One glutamate stood out at the binding site of the YdeI/OmpD-associated family protein from Elizabethkingia: it lay in a loop, while the rest of the site was helical. The binder designed against this surface was a nanobody. All structures and outcomes described here were computed, and none was measured in an experiment.

Target sequence: MHVILYEDHSPYEIPEELKLCLLEEPYVYDIFEAYTDGKKKTITKWIYSAKSEQTKAERIAKVISDIVDKNPRY

Starting nanobody sequence: QVQLVESGGGLVQAGDSLRVSCAGSGFTGLILTMGWFRQAPGKEREFVASILGYTRIKYADSVRGRFTISRDNAESMMYLQMNSLKPEDTAVYYCAAREIVRTPGGSLEVAEYWGQGTQVTVSS

Here is the predicted structure of the unmutated complex.
């Protein structure tokens, strides 16, 4: 008998759709990419658990807004 | 085939309000950003307002506080409420949209679409 351990150490890979969305705002993609893999996975899971395209788009917009608000530019 | 159709333009007096609308059709992917641009005679087309999703909104400085962009729950409709209109707001107003589409090769790209425009004329 052996115990199977499930570990979530897989490298984060940004969904292509999310990457394109983050690139719509200056600096947002770079800031998102600097997050830990755990944080990026959590945000991505939240976005893509949306039940509709409208909710997904709004969640992406909220992530972008939060990044911009915490990293103001001149 | 994606189409954007503006409506609601017209002739108004300075200080009046006007609401312009953009009806979109033919989208197959995520509508990433929608926006309004305007072009006055003899000038380059200029940014007016944009909305990403339903709540991430940007305005040109010249319209901030006077104009309001919105998008309804049917993601194909967008509006621009224009209050306290000035003669310098006279322009053709264009709707634009950016959609994430899948190429024949299977990758994703951003496609950009433009409407034909609606004339807004503000007399003094």
């Amino acid at each position: 008998m052996h115990v199977i351990l499930y570990e979530d150490h897989s490298p984060y890979e940004i969904p292509e759709e999310l990457k394109l969305c983050l690139l719509e705002e200056p600096y947002v993609y770079d800031i998102f990419e600097a997050y830990t893999d755990g944080k990026k996975k959590t945000i991505t899971k939240w976005i893509y658990s949306a039940k509709s395209e409208q909710t997904k788009a709004e969640r992406i917009a909220k992530v972008i807004s939060d990044i911009v608000d915490k990293n103001p530019r001149y | 085939q994606v189409q954007l159709v503006e409506s609601g333009g017209g002739l108004v007096q300075a200080g009046d309000s006007l609401r312009v609308s953009c009806a979109g059709s033919g989208f197959t992917g995520l509508i990433l950003t929608m926006g309004w641009f305007r072009q006055a005679p003899g000038k380059e087309r200029e940014f007016v307002a944009s909305i990403l999703g339903y709540t991430r909104i940007k305005y040109a400085d010249s319209v901030r506080g006077r104009f309001t962009i919105s998008r309804d729950n049917a993601e194909s409709m967008m509006y621009l409420q224009m209050n306290s209109l000035k003669p310098e707001d006279t322009a053709v107003y264009y709707c634009a949209a950016r959609e994430i589409v899948r190429t024949p090769g299977g990758s994703l790209e951003v496609a950009e679409y433009w409407g034909q425009g609606t004339q807004v004329t503000v007399s003094s």

Residues are numbered sequentially along each chain, without an antibody numbering scheme. The loop glutamate, Glu25, followed a target helix bearing Glu16, Glu17, Leu20, Cys21 and Glu24. A second helical stretch ran from Glu53 to Val68. Each trial edited the parent sequence, meaning the best design up to that point.

## Trial 1: Tyr54Arg

Tyr54, in the binder's CDR2, lay against target Gln54 and Glu58, and its backbone hydrogen-bonded to Glu58. Tyr54Arg gave a poorer predicted binder. The arginine formed a salt bridge with Glu58, but the tyrosine's contacts disappeared, as did the hydrogen bond from binder Thr55 to Glu58. An exposed charge pair apparently could not make up for them.

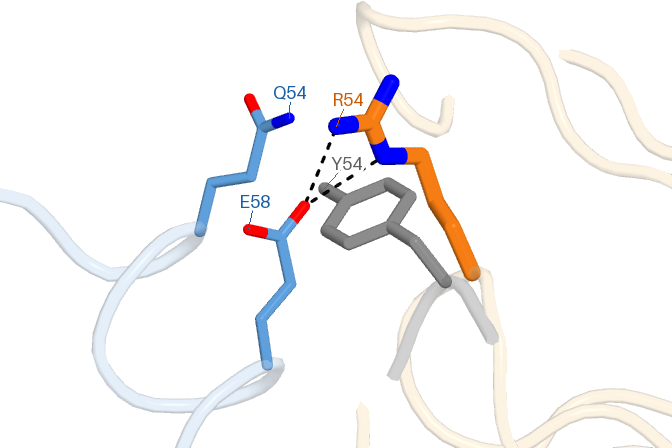
Tyr54Arg beside target Gln54 and Glu58, with the old side chain in gray, the new one in orange and target residues in blue. Each close-up shows one of several predicted models, with close polar atoms joined by dashes; only those that persist from model to model count as bonds in the text.

## Trial 2: Ser107Tyr

Ser107 in CDR3 only grazed target Glu16. With Ser107Tyr, the nanobody was expected to be a weaker binder. No reliable complex emerged, so contacts could not explain the result.

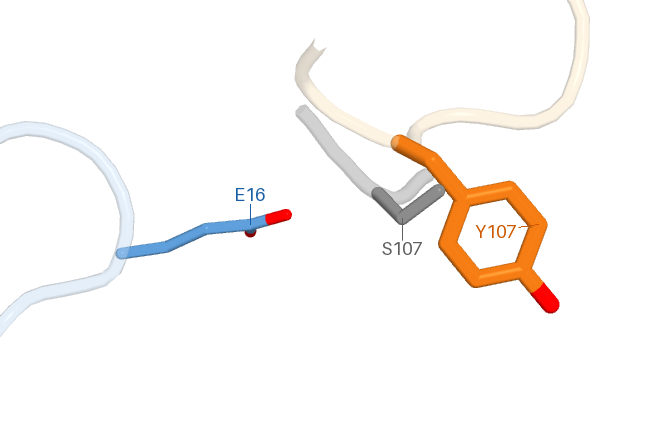
Ser107Tyr near target Glu16.

## Trial 3: Lys58Val

Lys58 in CDR2 formed a salt bridge with target Glu25. The Lys58Val variant was predicted to bind far more weakly. Its placement was uncertain, but a short, uncharged valine cannot pair with a carboxylate, and losing that pairing was the likely cause.

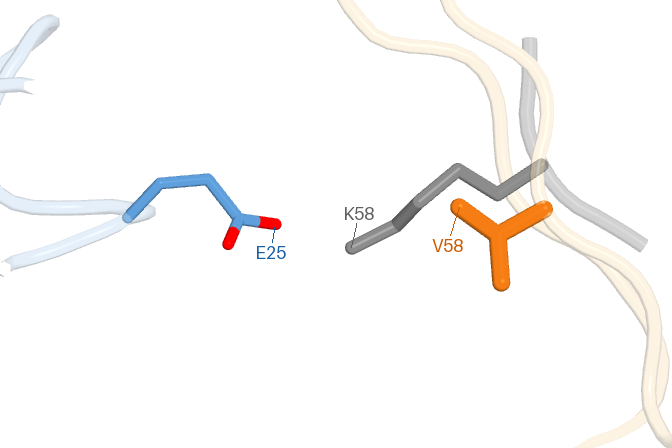
Lys58Val near target Glu25.

## Trial 4: Thr33Tyr

Thr33 in CDR1 made only slight contact with target Glu24. Thr33Tyr produced a poorer predicted binder. It could not be positioned with confidence, leaving it a conjecture that the ring was too bulky there.

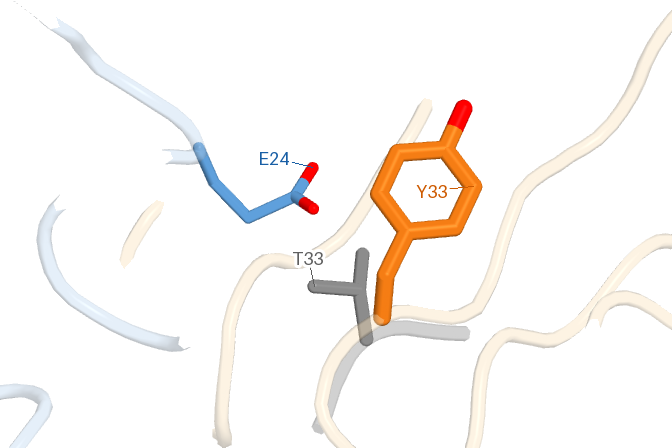
Thr33Tyr near target Glu24.

## Trial 5: Arg98Gly

Arg98 in CDR3 rested against target Glu24 and formed a salt bridge with it. After Arg98Gly, the design was predicted to bind more weakly. The modelled arrangement was unreliable, though losing both the charge and the side chain's contact surface offered a plausible reason.

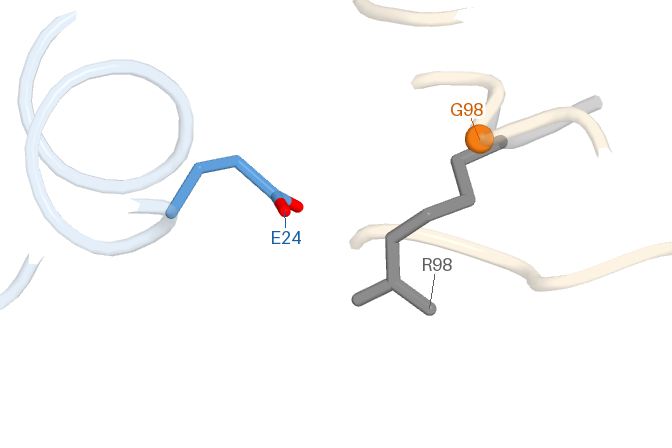
Arg98Gly near target Glu24.

## Trial 6: Ser107Asp

Ser107Asp placed a negative charge where the binder's serine brushed target Glu16. The variant was expected to be a weaker binder. Asp107 made no lasting contact, and hydrogen bonds vanished from binder Leu108 to Glu16 and from binder Tyr54 and Thr55 to target Glu58. Repulsion from the acidic surface may have shifted the nanobody.

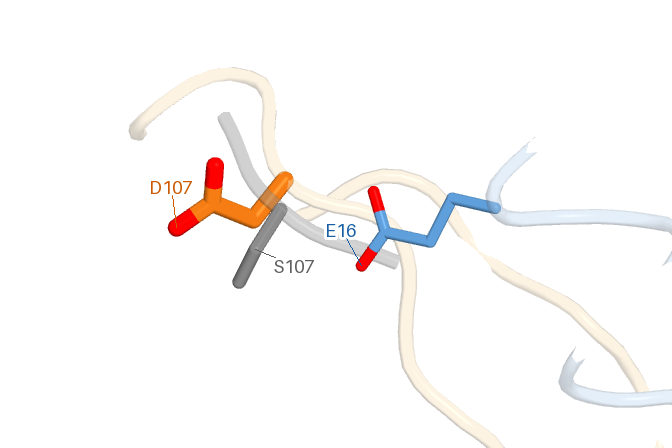
Ser107Asp near target Glu16.

## Trial 7: Ser107Arg

Ser107Arg placed a positive charge at the same marginal contact with target Glu16. The nanobody was predicted to bind about as tightly as before, and the edit was not retained. Arg107 also merely skimmed Glu16, although framework Asn73 gained contact and a hydrogen bond with target Gln54. The position seemed to tolerate a long, flexible cation without profiting from it.

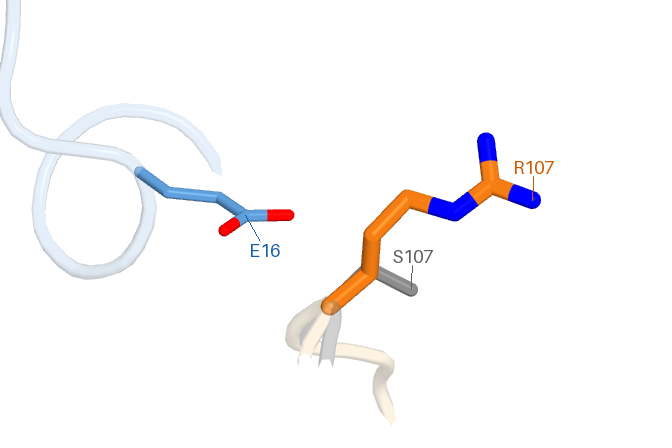
Ser107Arg near target Glu16.

## Trial 8: Edits in CDR1 and CDR3

Thr33Ser, Arg98Lys, Arg102Pro and Thr103Gly were made together. Binder Thr33 had grazed target Glu24 and Arg98 had paired with it, while the other two had no steady contact. The combination was a poorer predicted binder.

Ser33 still grazed Glu24, and Lys98 kept the salt bridge without arginine's packing. Binder Leu52 left target Ala61, and Tyr54 and Thr55 lost their hydrogen bonds to target Glu58. No single edit could be blamed.

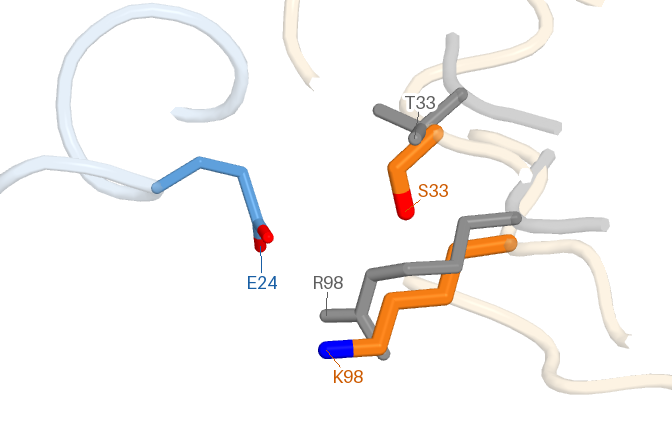
Arg98Lys and Thr33Ser near target Glu24.

## Trial 9: Leu32Ile

Leu32 in CDR1 sat against target Cys21 and Glu24. Leu32Ile was predicted to bind more tightly and became the parent sequence. Isoleucine touched the same residues, while binder Asn73 gained packing against target Gln54. Branching nearer the backbone may have adjusted the fit, but the contacts offered little explanation.

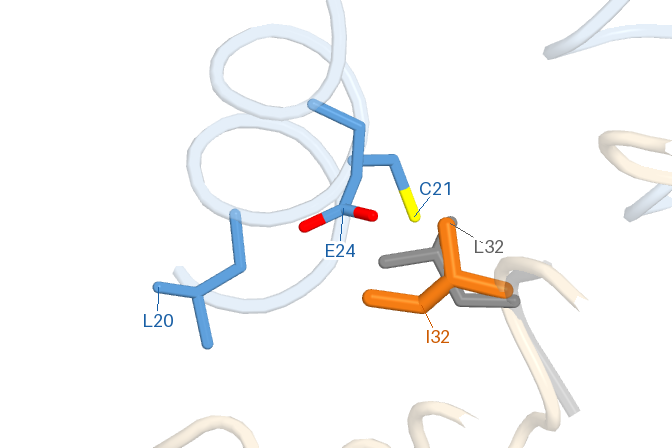
Leu32Ile beside target Leu20, Cys21 and Glu24.

## Trial 10: Edits in CDR1 and CDR3

Ile32Leu was combined with Pro104Ser and Gly105Ser. Binder Ile32 had touched target Cys21 and Glu24, whereas neither CDR3 residue held a contact. This variant was expected to be a weaker binder. Leu32 kept the same partners, but binder Thr33 lost a hydrogen bond it made to Glu24 in the parent sequence. The result agreed with trial 9, although the serines might also have contributed.

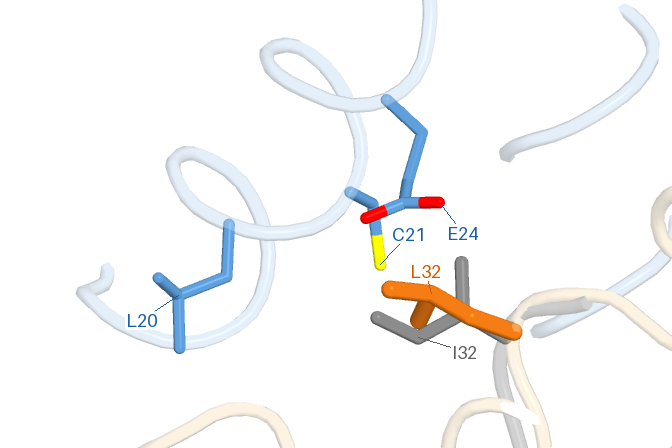
Ile32Leu beside target Leu20, Cys21 and Glu24.

## Trial 11: Leu30Gly

Leu30 in CDR1 leaned on target Glu17. Leu30Gly yielded a much poorer predicted binder. No dependable binding geometry was found. Glycine removes a nonpolar side chain and loosens the backbone, and either effect could have mattered.

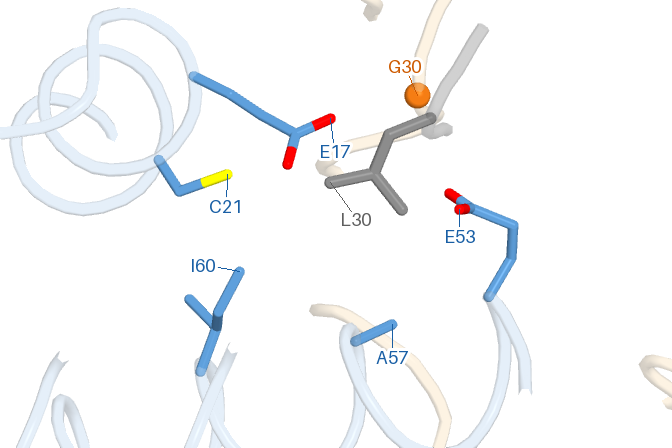
Leu30Gly, with the variant laid onto the earlier design's pose, near target Glu17, Cys21, Glu53, Ala57 and Ile60.

## Trial 12: Arg98Leu

Arg98Leu put a nonpolar side chain in place of the binder arginine paired with target Glu24. The design was predicted to bind far more weakly. Leu98 hardly reached Glu24, which also lost its contact with binder Ile32 and its hydrogen bond with Thr33. Together with trial 5, this suggested that a long, positive side chain secured this part of the interface.

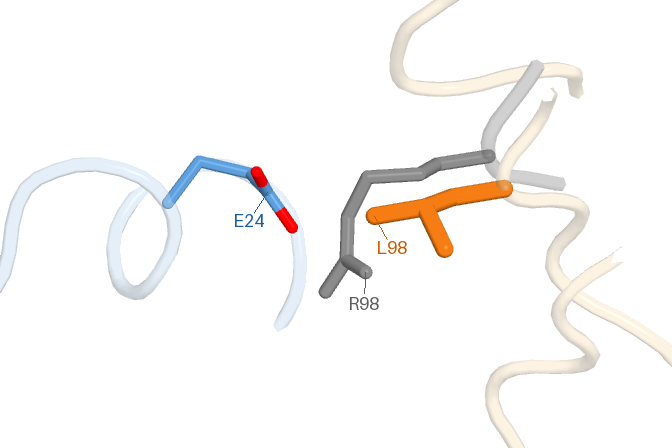
Arg98Leu near target Glu24.

## Trial 13: Leu52Arg

Leu52 in CDR2 nestled against target Ala61 and Ile64. With Leu52Arg, the nanobody was expected to be a much weaker binder.

Arg52 kept those contacts and formed a salt bridge with target Glu25. However, binder Arg56 lost its own bridge to Glu25, its contact with Ile64 and its hydrogen bond to target Ser65, settling against Ala61 and near the like charge of target Lys62. The new arginine seemed to have displaced a better-placed one.

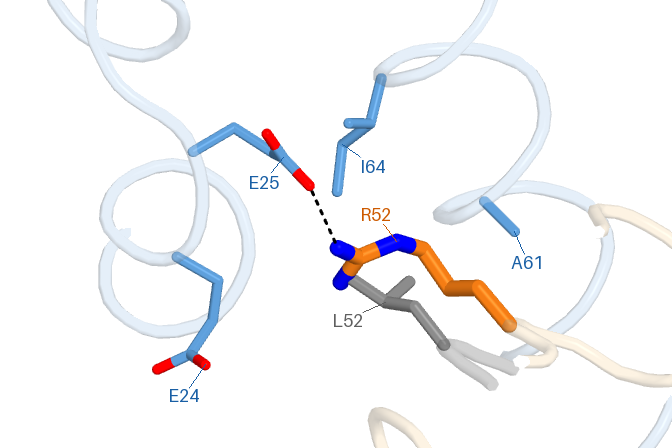
Leu52Arg beside target Glu24, Glu25, Ala61 and Ile64.

## Trial 14: Edits across the CDRs

Ile32Met, Thr33Ser, Gly53Leu and Gly105Ser were introduced together. Binder Ile32 had touched target Cys21 and Glu24, Thr33 had hydrogen-bonded to Glu24, Gly53 had brushed Ala57 and Ala61, and Gly105 had no steady partner. The result was a better predicted binder, and all four edits entered the parent sequence.

Leu53 lay against target Cys21, Ala57, Ile60 and Ala61, spanning both helices. Met32 kept its predecessor's partners, and neither serine held a contact. Binder Leu52 withdrew from Ala61 and Ile64, while Arg56 traded target Val68 for Ala61. Filling a nonpolar hollow with Leu53 was a plausible source of the gain, but that edit was never tested alone.

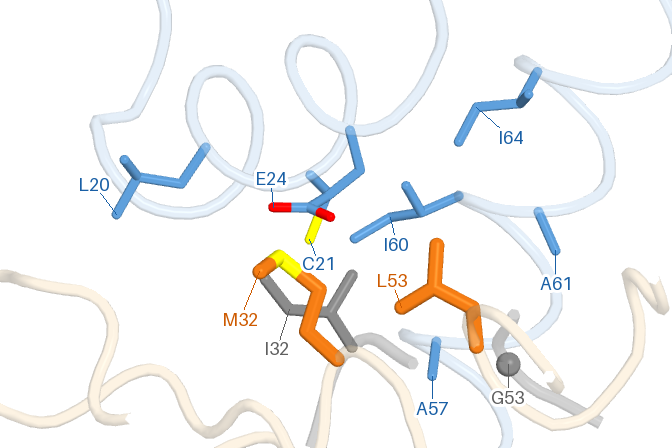
Gly53Leu and Ile32Met among target Leu20, Cys21, Glu24, Ala57, Ile60, Ala61 and Ile64.

## Trial 15: Edits in CDR1 and CDR3

Met32Leu accompanied Val110Ile and Ala111Val. Binder Met32 had touched target Cys21 and Glu24, Val110 had rested on Leu20, and Ala111 had no lasting contact. The variant was predicted to bind more tightly and became the parent sequence.

Each position kept its former partners or lack of them, and binder Leu108 lost its backbone hydrogen bond to target Glu16. The larger Ile110 may have covered Leu20 better, but the contacts did not single out a cause.

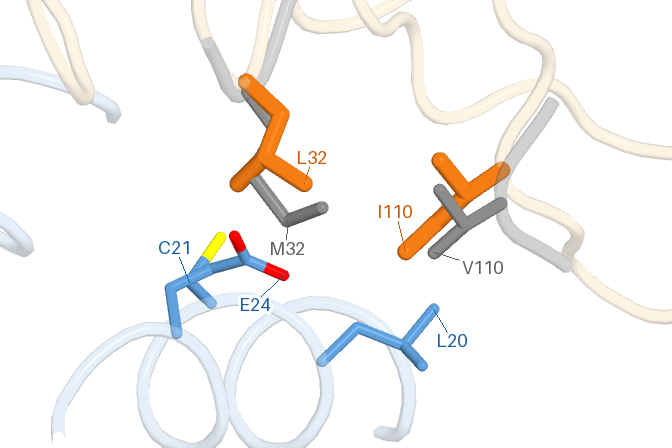
Met32Leu and Val110Ile beside target Leu20, Cys21 and Glu24.

## Trial 16: Arg56Ile

Arg56 in CDR2 lay along target Glu25, Ala61 and Ile64, with a salt bridge to Glu25 and a hydrogen bond to Ser65. Arg56Ile made a far poorer predicted binder. Isoleucine touched Glu25, Ile64 and Val68 but could form neither polar bond. Binder Leu53 also left target Ala57, and Tyr54 and Asn73 left target Gln54. As in trial 13, losing this arginine's polar bonds appeared costly.

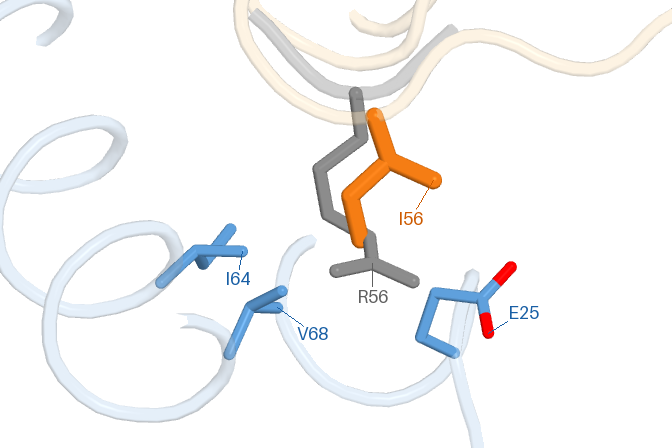
Arg56Ile near target Glu25, Ile64 and Val68, with the old binder laid onto the new pose.

## Trial 17: Tyr54Phe

Tyr54Phe removed the hydroxyl from a binder ring that now rested on target Gln54 and Ala57. The variant was expected to be a much weaker binder. Phe54 kept only Ala57, and binder Leu30 lost its contact with that alanine. Since arginine had also fared poorly, the position may have needed both ring and hydroxyl, although no hydrogen bond from the hydroxyl was evident.

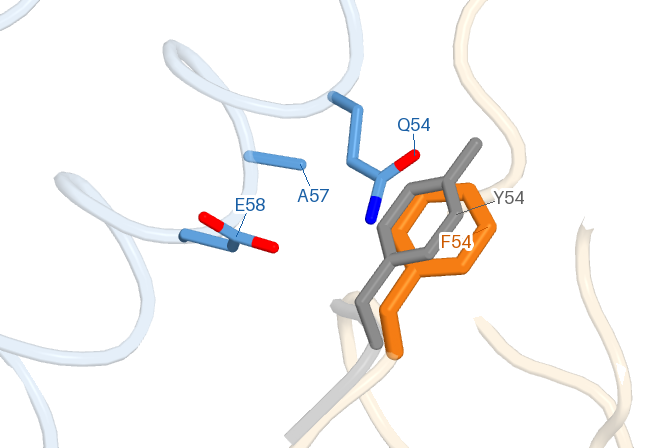
Tyr54Phe beside target Gln54, Ala57 and Glu58.

## The overall best design

The design from trial 15 was the best overall, a far better predicted binder than the start, with a confidently modelled interface. It carried Thr33Ser, Gly53Leu, Gly105Ser, Val110Ile and Ala111Val, and position 32 had returned to leucine.

Final nanobody sequence: QVQLVESGGGLVQAGDSLRVSCAGSGFTGLILSMGWFRQAPGKEREFVASILLYTRIKYADSVRGRFTISRDNAESMMYLQMNSLKPEDTAVYYCAAREIVRTPSGSLEIVEYWGQGTQVTVSS

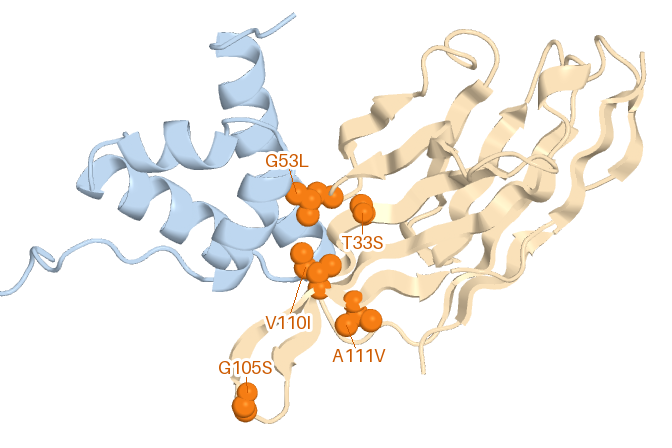
The whole final complex, with the target in pale blue, the binder in pale orange and side chains that differ from the start as orange spheres.

## What the target wanted

The predictions favored well-placed positive charges facing the target's acidic pair: binder Arg98 at Glu24, and Arg56 and Lys58 at Glu25. They also favored nonpolar side chains along the helices, with binder Leu30 on target Glu17 and Ala57, an aliphatic residue at position 32 on Cys21, and tyrosine at position 54 on Gln54 and Ala57. Binder Leu53 between the helices and Ile110, which shared target Leu20 with Ile100, belonged to favored combinations, though neither was tested alone.

The changes to avoid were stripping those positive charges, removing the Leu30 side chain, replacing Tyr54 even with phenylalanine, and introducing tyrosine at 33 or tyrosine or aspartate at 107. Despite the acidic surface, extra arginines brought no predicted gain, and at positions 52 and 54 their new salt bridges came at the expense of existing contacts.